# Shaping a minibinder for UPF0102 protein EHM61_19635

The target is UPF0102 protein EHM61_19635 from an Acidobacteriota bacterium.

Target sequence: MVIEETGQVGRFDRVLVRMSQPSLGRWGEWVALRYLRKRGWDIVARNWKGKRGELDLVAYDEDCLVFVEVKTRQLPSLLPPEDQITRTKEMMLDLLISEFTMRYEVFDCPSRLDVIAIETEDWVSYQLRHYIAWETAD

Starting binder, the first baseline: KKKKTKYEKAVDYAADVLEDISEKDFPKAVSKLNKKERKLVLSAADDFEKMLKKEIKEEEKDSKFEFIDDDFLEFYKKVLKKVRALKKAIKSA

In silico complex, binder last:
């Protein structure tokens, strides 16, 4: 299932971006974080470092523990941002998710991987696609 | 129907000053505003301060799991400091 949103950051939000000069990836994570909070998700970890990489966002959507991979691309671009989610990347994410759930002993709740893909021309206007329960076709 | 309110114009002005003007030059920037305009810009800056305080509170909130601090908290605090300087300059004008 894919949720699509076209949005803009507010005028004061633009001040925040101008002054902090985040990387594109960090800007995308910030947009994704605000999108999820707006939908009532409870953010419980950000940029969580495992042995083999990082989990961008970890949140509860009601009783489901959701791991969220955020991919951001500045337009114009030949490829959509979600094309960066390779089979190798999915395997790495599975390992990180297992590491997380083992460390905090969260085996008894449903969990899933979501992908948020963000495209922007100007760091003000963006298109967001939220892929719920991401998986690569077998 | 209206295009842009006086408040929205004040938001734009406050934002432009915060983006483009050094704190040391805030008194000069503020001196260009009449009393009515200063009131509106102060209100806009106050609203931005409230937004920033809320964001900082959310960033400092404990979670169930290990929370790796990132640069958002420090950048919110940096902008908050500049917003407070702008408010001070307006109140001193």
């Amino acid at each position: 299932m894919v949720i699509e949103e076209t949005g803009q950051v507010g005028r004061f939000d633009r001040v925040l971006v101008r002054m902090s000069q985040p990387s594109l990836g960090r800007w995308g994570e910030w947009v994704a974080l605000r999108y999820l909070r707006k939908r009532g998700w409870d953010i419980v970890a950000r940029n969580w470092k495992g042995k083999r990489g990082e989990l961008d966002l970890v949140a509860y959507d009601e009783d489901c523990l959701v791991f969220v991979e955020v991919k951001t691309r500045q337009l114009p671009s030949l490829l959509p941002p979600e094309d960066q989610i390779t089979r190798t990347k999915e395997m790495m994410l599975d390992l990180l998710i297992s590491e997380f759930t083992m460390r905090y002993e969260v085996f008894d709740c449903p969990s899933r991987l979501d992908v948020i893909a963000i495209e922007t021309e100007d760091w003000v206007s963006y298109q967001l696609r939220h892929y719920i329960a991401w998986e690569t076709a077998d | 129907k209206k295009k842009k309110t006086k408040y929205e114009k004040a938001v734009d002005y406050a934002a432009d000053v915060l983006e483009d003007i050094s704190e040391k030059d805030f008194p000069k920037a503020v001196s260009k505003l009449n009393k009515k305009e200063r009131k509106l810009v102060l209100s806009a800056a106050d609203d931005f301060e409230k937004m920033l305080k809320k964001e900082i509170k959310e960033e400092e909130k404990d979670s169930k799991f290990e929370f790796i601090d990132d640069d958002f908290l420090e950048f919110y605090k940096k902008v908050l400091k500049k917003v407070r300087a702008l408010k001070k300059a307006i109140k001193s004008a």

All structures and effects on binding here are computed, not measured, and reflect a model's judgment of the interface.

## The binder's helices and the target's helical face

Trial 1. What happens when the binder changes leucine 52 to phenylalanine and glutamate 58 to arginine in helix 3, and phenylalanine 72 to leucine in helix 4?

Prediction: A large loss. Arg58 presses against target Arg37, where the like charges probably repel. Phe52 only grazes target Leu16, as leucine does, while Leu72 keeps the contact with target Trp30 and adds Leu16. Helix 1 also loses its salt bridges to target Arg11.

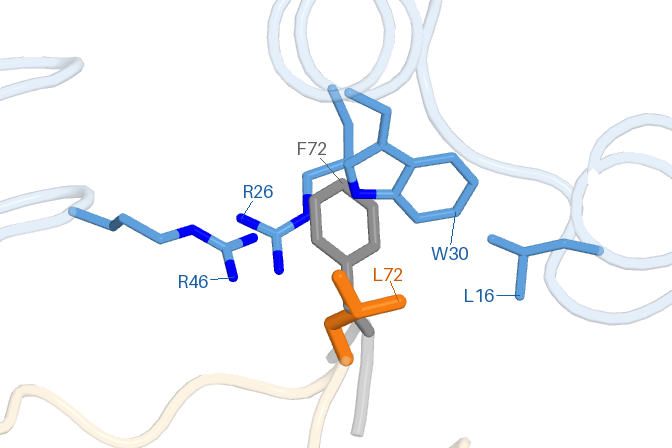
Phenylalanine 72 (gray) to leucine (orange), with target Leu16, Arg26, Trp30 and Arg46 in blue. Each close-up shows one of several predicted models, with close polar atoms joined by dashes; the discussion ignores those that don't recur across predictions.

Trial 2. What about glutamate 19 to tyrosine in helix 1, with glutamate 66 to aspartate in the loop between helices 3 and 4?

Prediction: The calculation disfavors the pair. Glu19 forms a salt bridge with target Arg11 and lies against Val15 and Arg18. Tyr19 instead rests on target Met19 and hydrogen-bonds to Gln21, while Asp66 settles against target Tyr104. The new contacts may not repay the loss of an acid beside arginines.

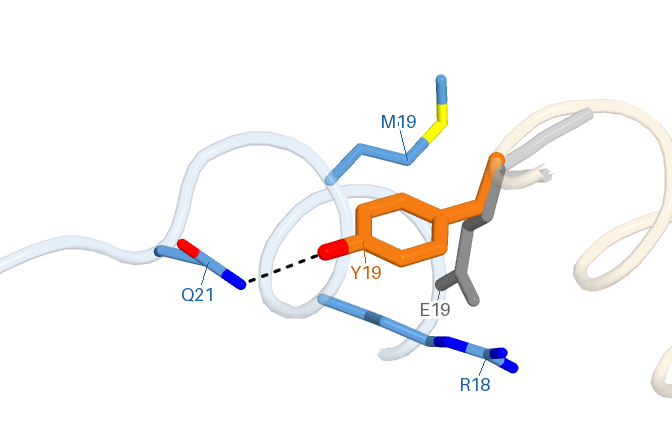
Glutamate 19 to tyrosine, the old binder laid onto the new pose, with target Arg18, Met19 and Gln21.

Trial 3. How does the binder fare with alanine 15 to arginine in helix 1, serine 63 to glycine in the loop and valine 79 to methionine in helix 4?

Prediction: The effect is strongly negative, and the binder cannot be placed reliably. In the baseline, Ala15 sits against target Arg11 and Phe12, Ser63 hydrogen-bonds to the backbone of target Val44, and Val79 meets target Leu16 and Met19. A long positive side chain beside target Arg11 is a plausible cause, though unproven.

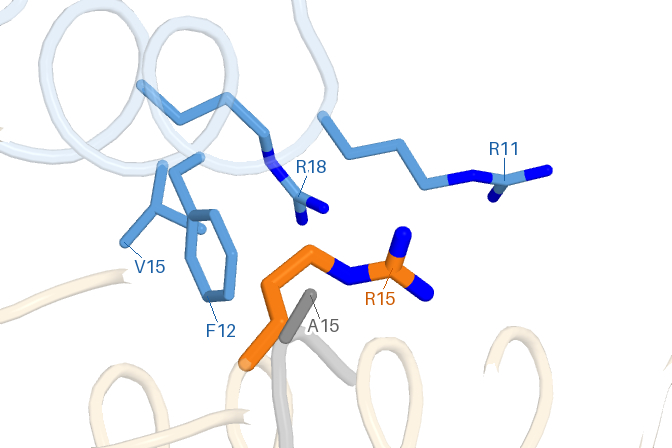
Alanine 15 to arginine, with target Arg11, Phe12, Val15 and Arg18.

## The loop and its flanking helices

Trial 4. What follows from glutamate 55 to glutamine in helix 3 and serine 63 to valine in the loop?

Prediction: Essentially no change, so the baseline stays. Gln55 remains at the fringe near target Arg37. Valine has no hydroxyl and gives up serine's hydrogen bond to target Val44, while binder Glu58 gains a salt bridge to target Arg37. The hydrogen bond may be dispensable, or its loss offset.

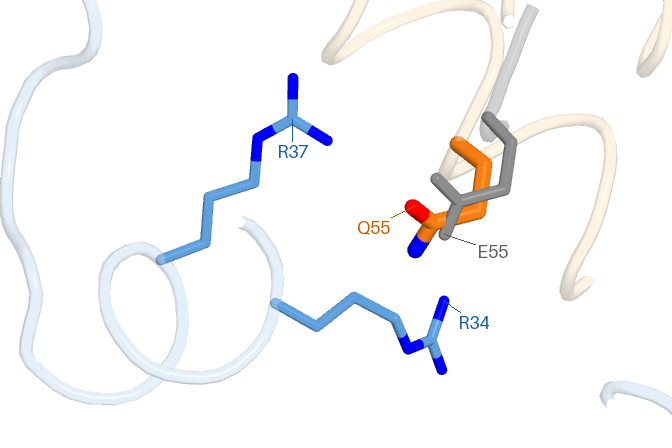
Glutamate 55 to glutamine, with target Arg34 and Arg37.

Trial 5. What if helix 1 takes valine 11 to glutamine, while the loop takes glutamate 66 to glutamine and isoleucine 68 to lysine?

Prediction: These mutations are expected to hurt. Gln11 retains valine's contacts with target Arg11 and Phe12, and position 66 stays peripheral. Ile68 rests on target Trp48, whereas Lys68 finds no lasting partner. That lost hydrophobic contact may matter, as may the salt bridges that helix 1 loses with target Arg11.

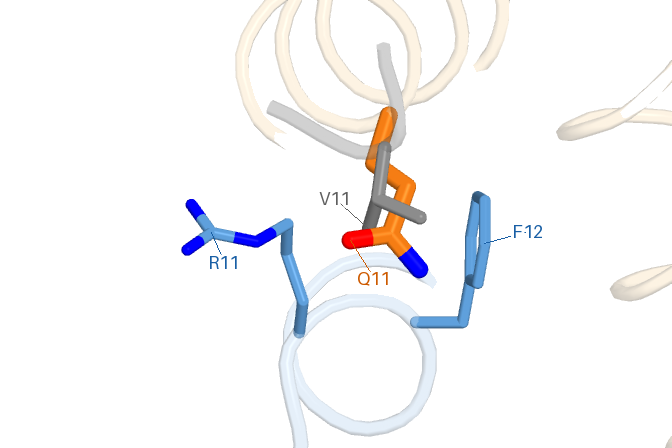
Valine 11 to glutamine, with target Arg11 and Phe12.

Trial 6. How do alanine 15 to asparagine in helix 1 and phenylalanine 65 to threonine in the loop compare with the baseline?

Prediction: They are heavily disfavored. Phe65 nestles among target Val44, Tyr60, Phe100, Tyr104 and Val106, but the small, polar threonine only skims Val44. Uncovering this hydrophobic patch is the likeliest cost. Asn15 adds a hydrogen bond to the backbone of target Arg11, although the salt bridges to that arginine disappear.

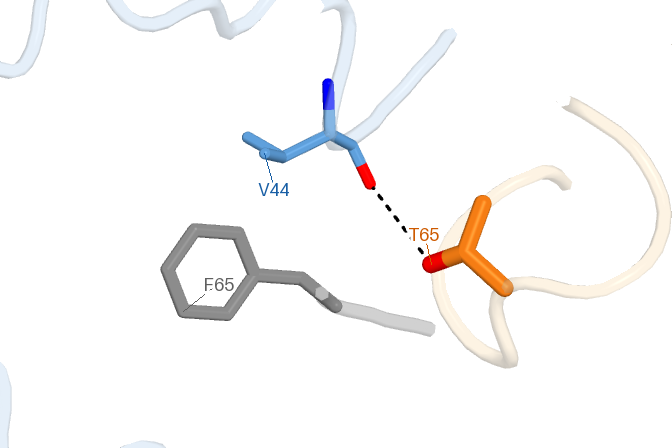
Phenylalanine 65 to threonine, the old binder laid onto the new pose, with target Val44.

Trial 7. What comes of alanine 44 to tyrosine in helix 3 and isoleucine 68 to glutamine in the loop?

Prediction: A loss. Tyr44 reaches target Phe12 more fully than alanine does, but binder Val11 loses touch with target Arg11 and Phe12, so the added ring may displace existing packing. Gln68 also gives up isoleucine's contact with target Trp48.

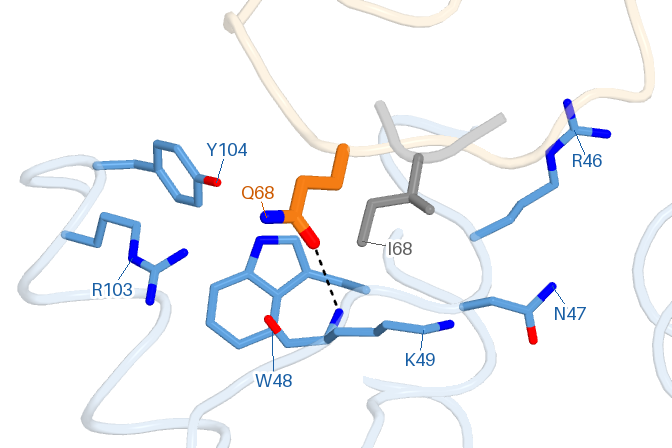
Isoleucine 68 to glutamine, with target Arg46, Asn47, Trp48 and Lys49.

Trial 8. What is the effect of phenylalanine 48 to methionine in helix 3, with aspartate 71 to tryptophan at the loop's end?

Prediction: It is negative. Phe48 spans target Phe12, Val15 and Leu16, of which Met48 keeps only Phe12. Trp71 gains contact with target Ser20 and Pro22, but helix 1 loses salt bridges to target Arg11 and Arg18. A broad ring may cover the hydrophobic helix face better than a flexible chain.

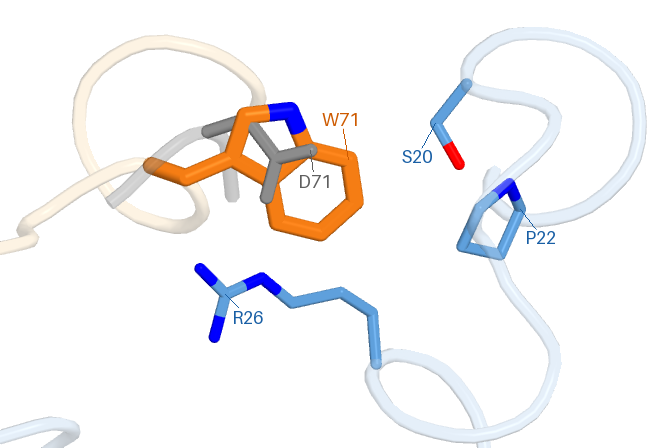
Aspartate 71 to tryptophan, with target Ser20, Pro22 and Arg26.

Trial 9. What happens when phenylalanine 48 to valine in helix 3 joins phenylalanine 65 to lysine and isoleucine 68 to valine in the loop?

Prediction: A large loss, with no trustworthy model of the complex. The new contacts are therefore unknown. Presumably the shorter valines cover less of target Phe12 and Trp48, and a charged lysine is poorly suited to the patch around target Phe100.

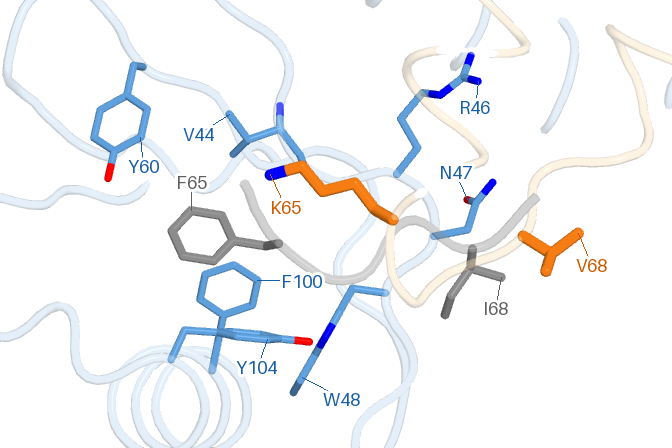
Phenylalanine 65 to lysine and isoleucine 68 to valine, laid onto the earlier design's pose, with target Val44, Trp48, Tyr60, Phe100 and Tyr104.

## Helix 4 and its neighbors

Trial 10. How does the design respond to alanine 15 to tyrosine in helix 1 and phenylalanine 75 to methionine in helix 4?

Prediction: The pair is expected to hurt. Tyr15 keeps alanine's partners, target Arg11 and Phe12, and adds Val15, yet binder Val11 loses its packing, perhaps through crowding. Met75 stays on target Ser20 but lacks phenylalanine's contact with target Leu16.

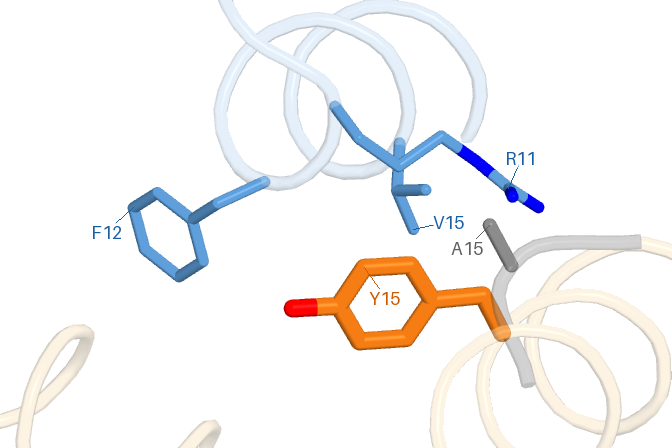
Alanine 15 to tyrosine, with target Arg11, Phe12 and Val15.

Trial 11. What about glutamate 58 to aspartate in helix 3 and tyrosine 76 to isoleucine in helix 4?

Prediction: The calculation disfavors them. Tyr76 lies on target Leu16 and hydrogen-bonds to Trp30, while isoleucine, shorter and without a hydroxyl, holds neither. This seems the likelier cause, since Asp58 keeps its charge and rests against target Arg37, which gains salt bridges from binder Glu55 and Asp62.

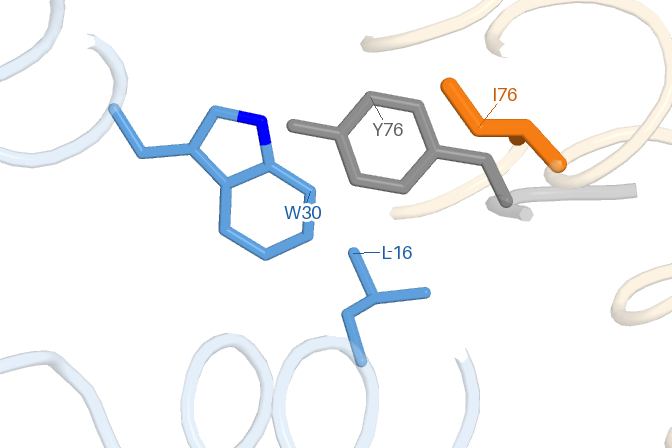
Tyrosine 76 to isoleucine, with target Leu16 and Trp30.

Trial 12. What if the loop takes phenylalanine 65 to methionine and phenylalanine 67 to aspartate, alongside valine 79 to tyrosine in helix 4?

Prediction: The effect is sharply negative, and the binder's position becomes uncertain. The mutations remove the ring at 65 from its hydrophobic patch and the ring at 67 from target Arg46, while adding bulk where Val79 meets target Leu16 and Met19. Any of these could contribute.

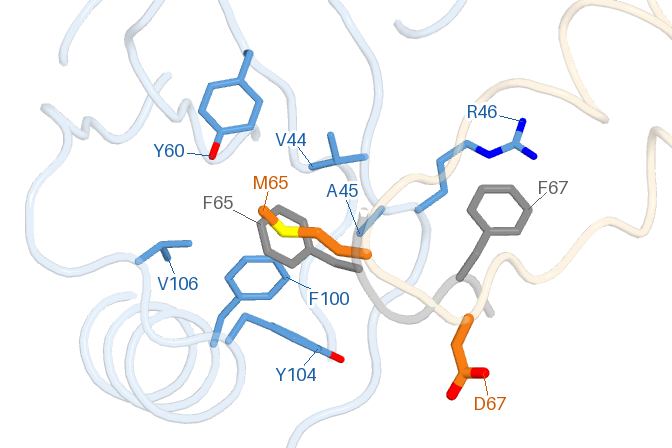
Phenylalanine 65 to methionine and phenylalanine 67 to aspartate, with target Val44, Arg46, Tyr60, Phe100 and Tyr104.

Trial 13. What follows from aspartate 62 to glutamate and glutamate 66 to alanine in the loop, with phenylalanine 75 to alanine in helix 4?

Prediction: A gain, and all three mutations enter the baseline. Position 62 has no stable target contact before or after, and 66 stays marginal. Ala75 trades target Leu16 for Met19 and keeps Ser20, which binder Phe72 now also reaches. Binder Ala14 meets target Phe12, and binder Glu55 pairs with target Arg37. The smaller side chain may let helix 4 settle closer, though its effect is not isolated.

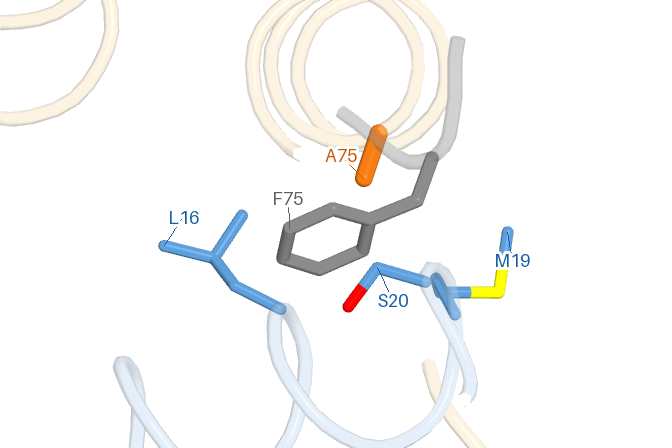
Phenylalanine 75 to alanine, with target Leu16, Met19 and Ser20.

## Helix 3 and the target's Arg37 and Arg46

Trial 14. How do alanine 45 to leucine and glutamate 59 to aspartate, both in helix 3, compare with this new baseline?

Prediction: The calculation favors them, and both are carried forward. Leu45, like alanine, has no consistent target partner, and Asp59 keeps glutamate's salt bridges to target Arg37 and Arg46. Elsewhere, binder Ala44 gains contact with target Phe12, while binder Glu58 nears the like-charged target Asp42. These contacts do not clearly explain the gain.

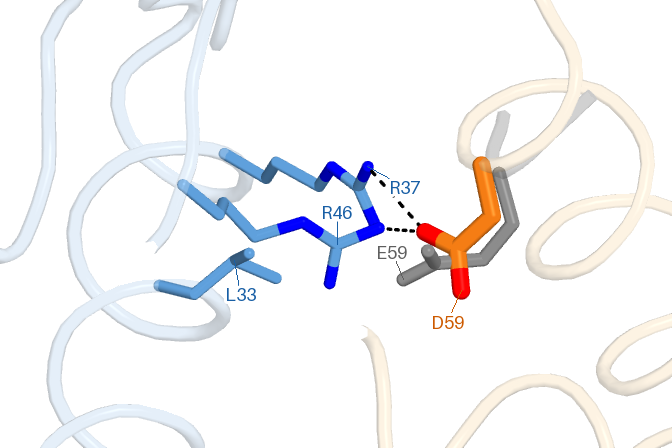
Glutamate 59 to aspartate, with target Leu33, Arg37 and Arg46.

Trial 15. What comes of glutamate 58 to lysine in helix 3, with lysine 64 to leucine and aspartate 70 to arginine in the loop?

Prediction: A loss. Lys58 puts a positive charge beside target Arg37, and Arg70 forfeits aspartate's salt bridge to target Arg46. Position 64 only brushes target Tyr104 either way. The charge reversals probably suit this arginine-rich surface poorly.

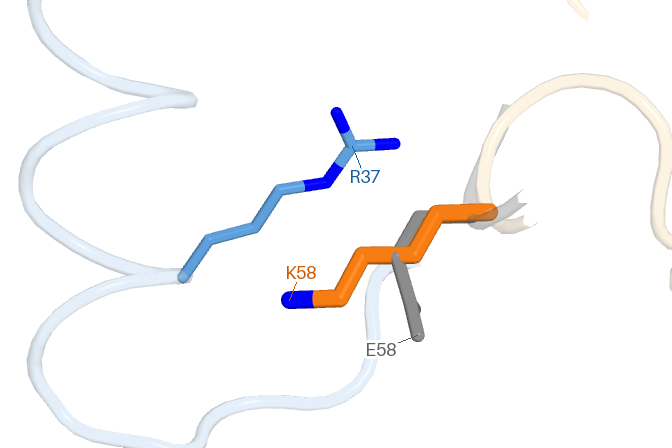
Glutamate 58 to lysine, with target Arg37.

Trial 16. What is the effect of leucine 52 to glutamine and aspartate 59 to glutamate in helix 3, with isoleucine 68 to alanine in the loop?

Prediction: It is negative, so the baseline stands. Leu52 now sits against target Leu16, which polar Gln52 scarcely reaches, and binder Phe48 loses that contact too. Glu59 keeps the same salt bridges, and position 68 only grazes target Arg46 in both designs. Thinner packing around target Leu16 is the most plausible reason.

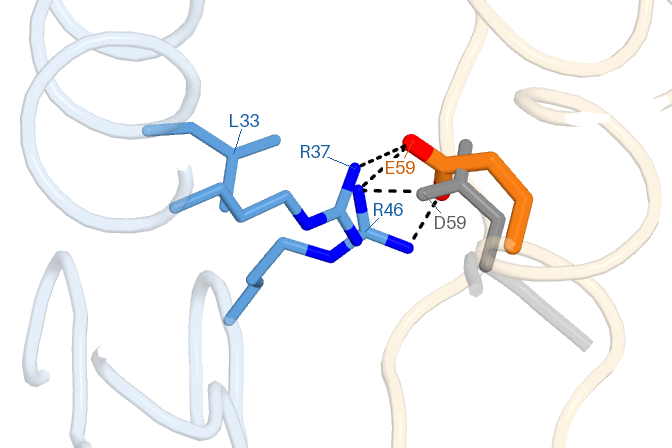
Aspartate 59 to glutamate, with target Leu33, Arg37 and Arg46.

## The whole interface

The best design comes from trial 14 and shows a large predicted gain over the start. It carries alanine 45 to leucine, glutamate 59 to aspartate, aspartate 62 to glutamate, glutamate 66 to alanine and phenylalanine 75 to alanine.

Final binder: KKKKTKYEKAVDYAADVLEDISEKDFPKAVSKLNKKERKLVLSALDDFEKMLKKEIKEDEKESKFAFIDDDFLEAYKKVLKKVRALKKAIKSA

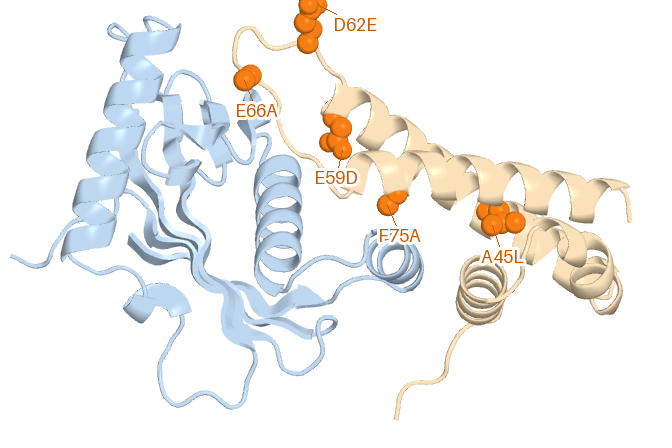
The final complex, with the target pale blue, the binder pale orange and side chains that differ from the start as orange spheres.

Because every trial combines mutations, preferences at single positions are inferences. The predictions most consistently favor phenylalanine at binder position 65, set among target Val44, Tyr60, Phe100, Tyr104 and Val106. Every variant replacing it suffers a large predicted loss.

They also favor hydrophobic cover of target Phe12, Val15, Leu16 and Met19, supplied by binder Val11, Phe48, Leu52 and Val79, with the aromatic binder residues Phe72 and Tyr76 against target Trp30. Alanine appears to suit binder positions 15, 44 and 75, where designs with larger side chains fare worse.

Around this packing, the predictions favor acids facing arginines: binder Asp16, Glu19 and Asp20 toward target Arg11 and Arg18, and binder Glu55, Asp59 and Asp70 toward target Arg37 and Arg46. They argue against positive charges at binder positions 15, 58 and 70, a polar side chain at 52, and removing the rings at 48, 65 and 76.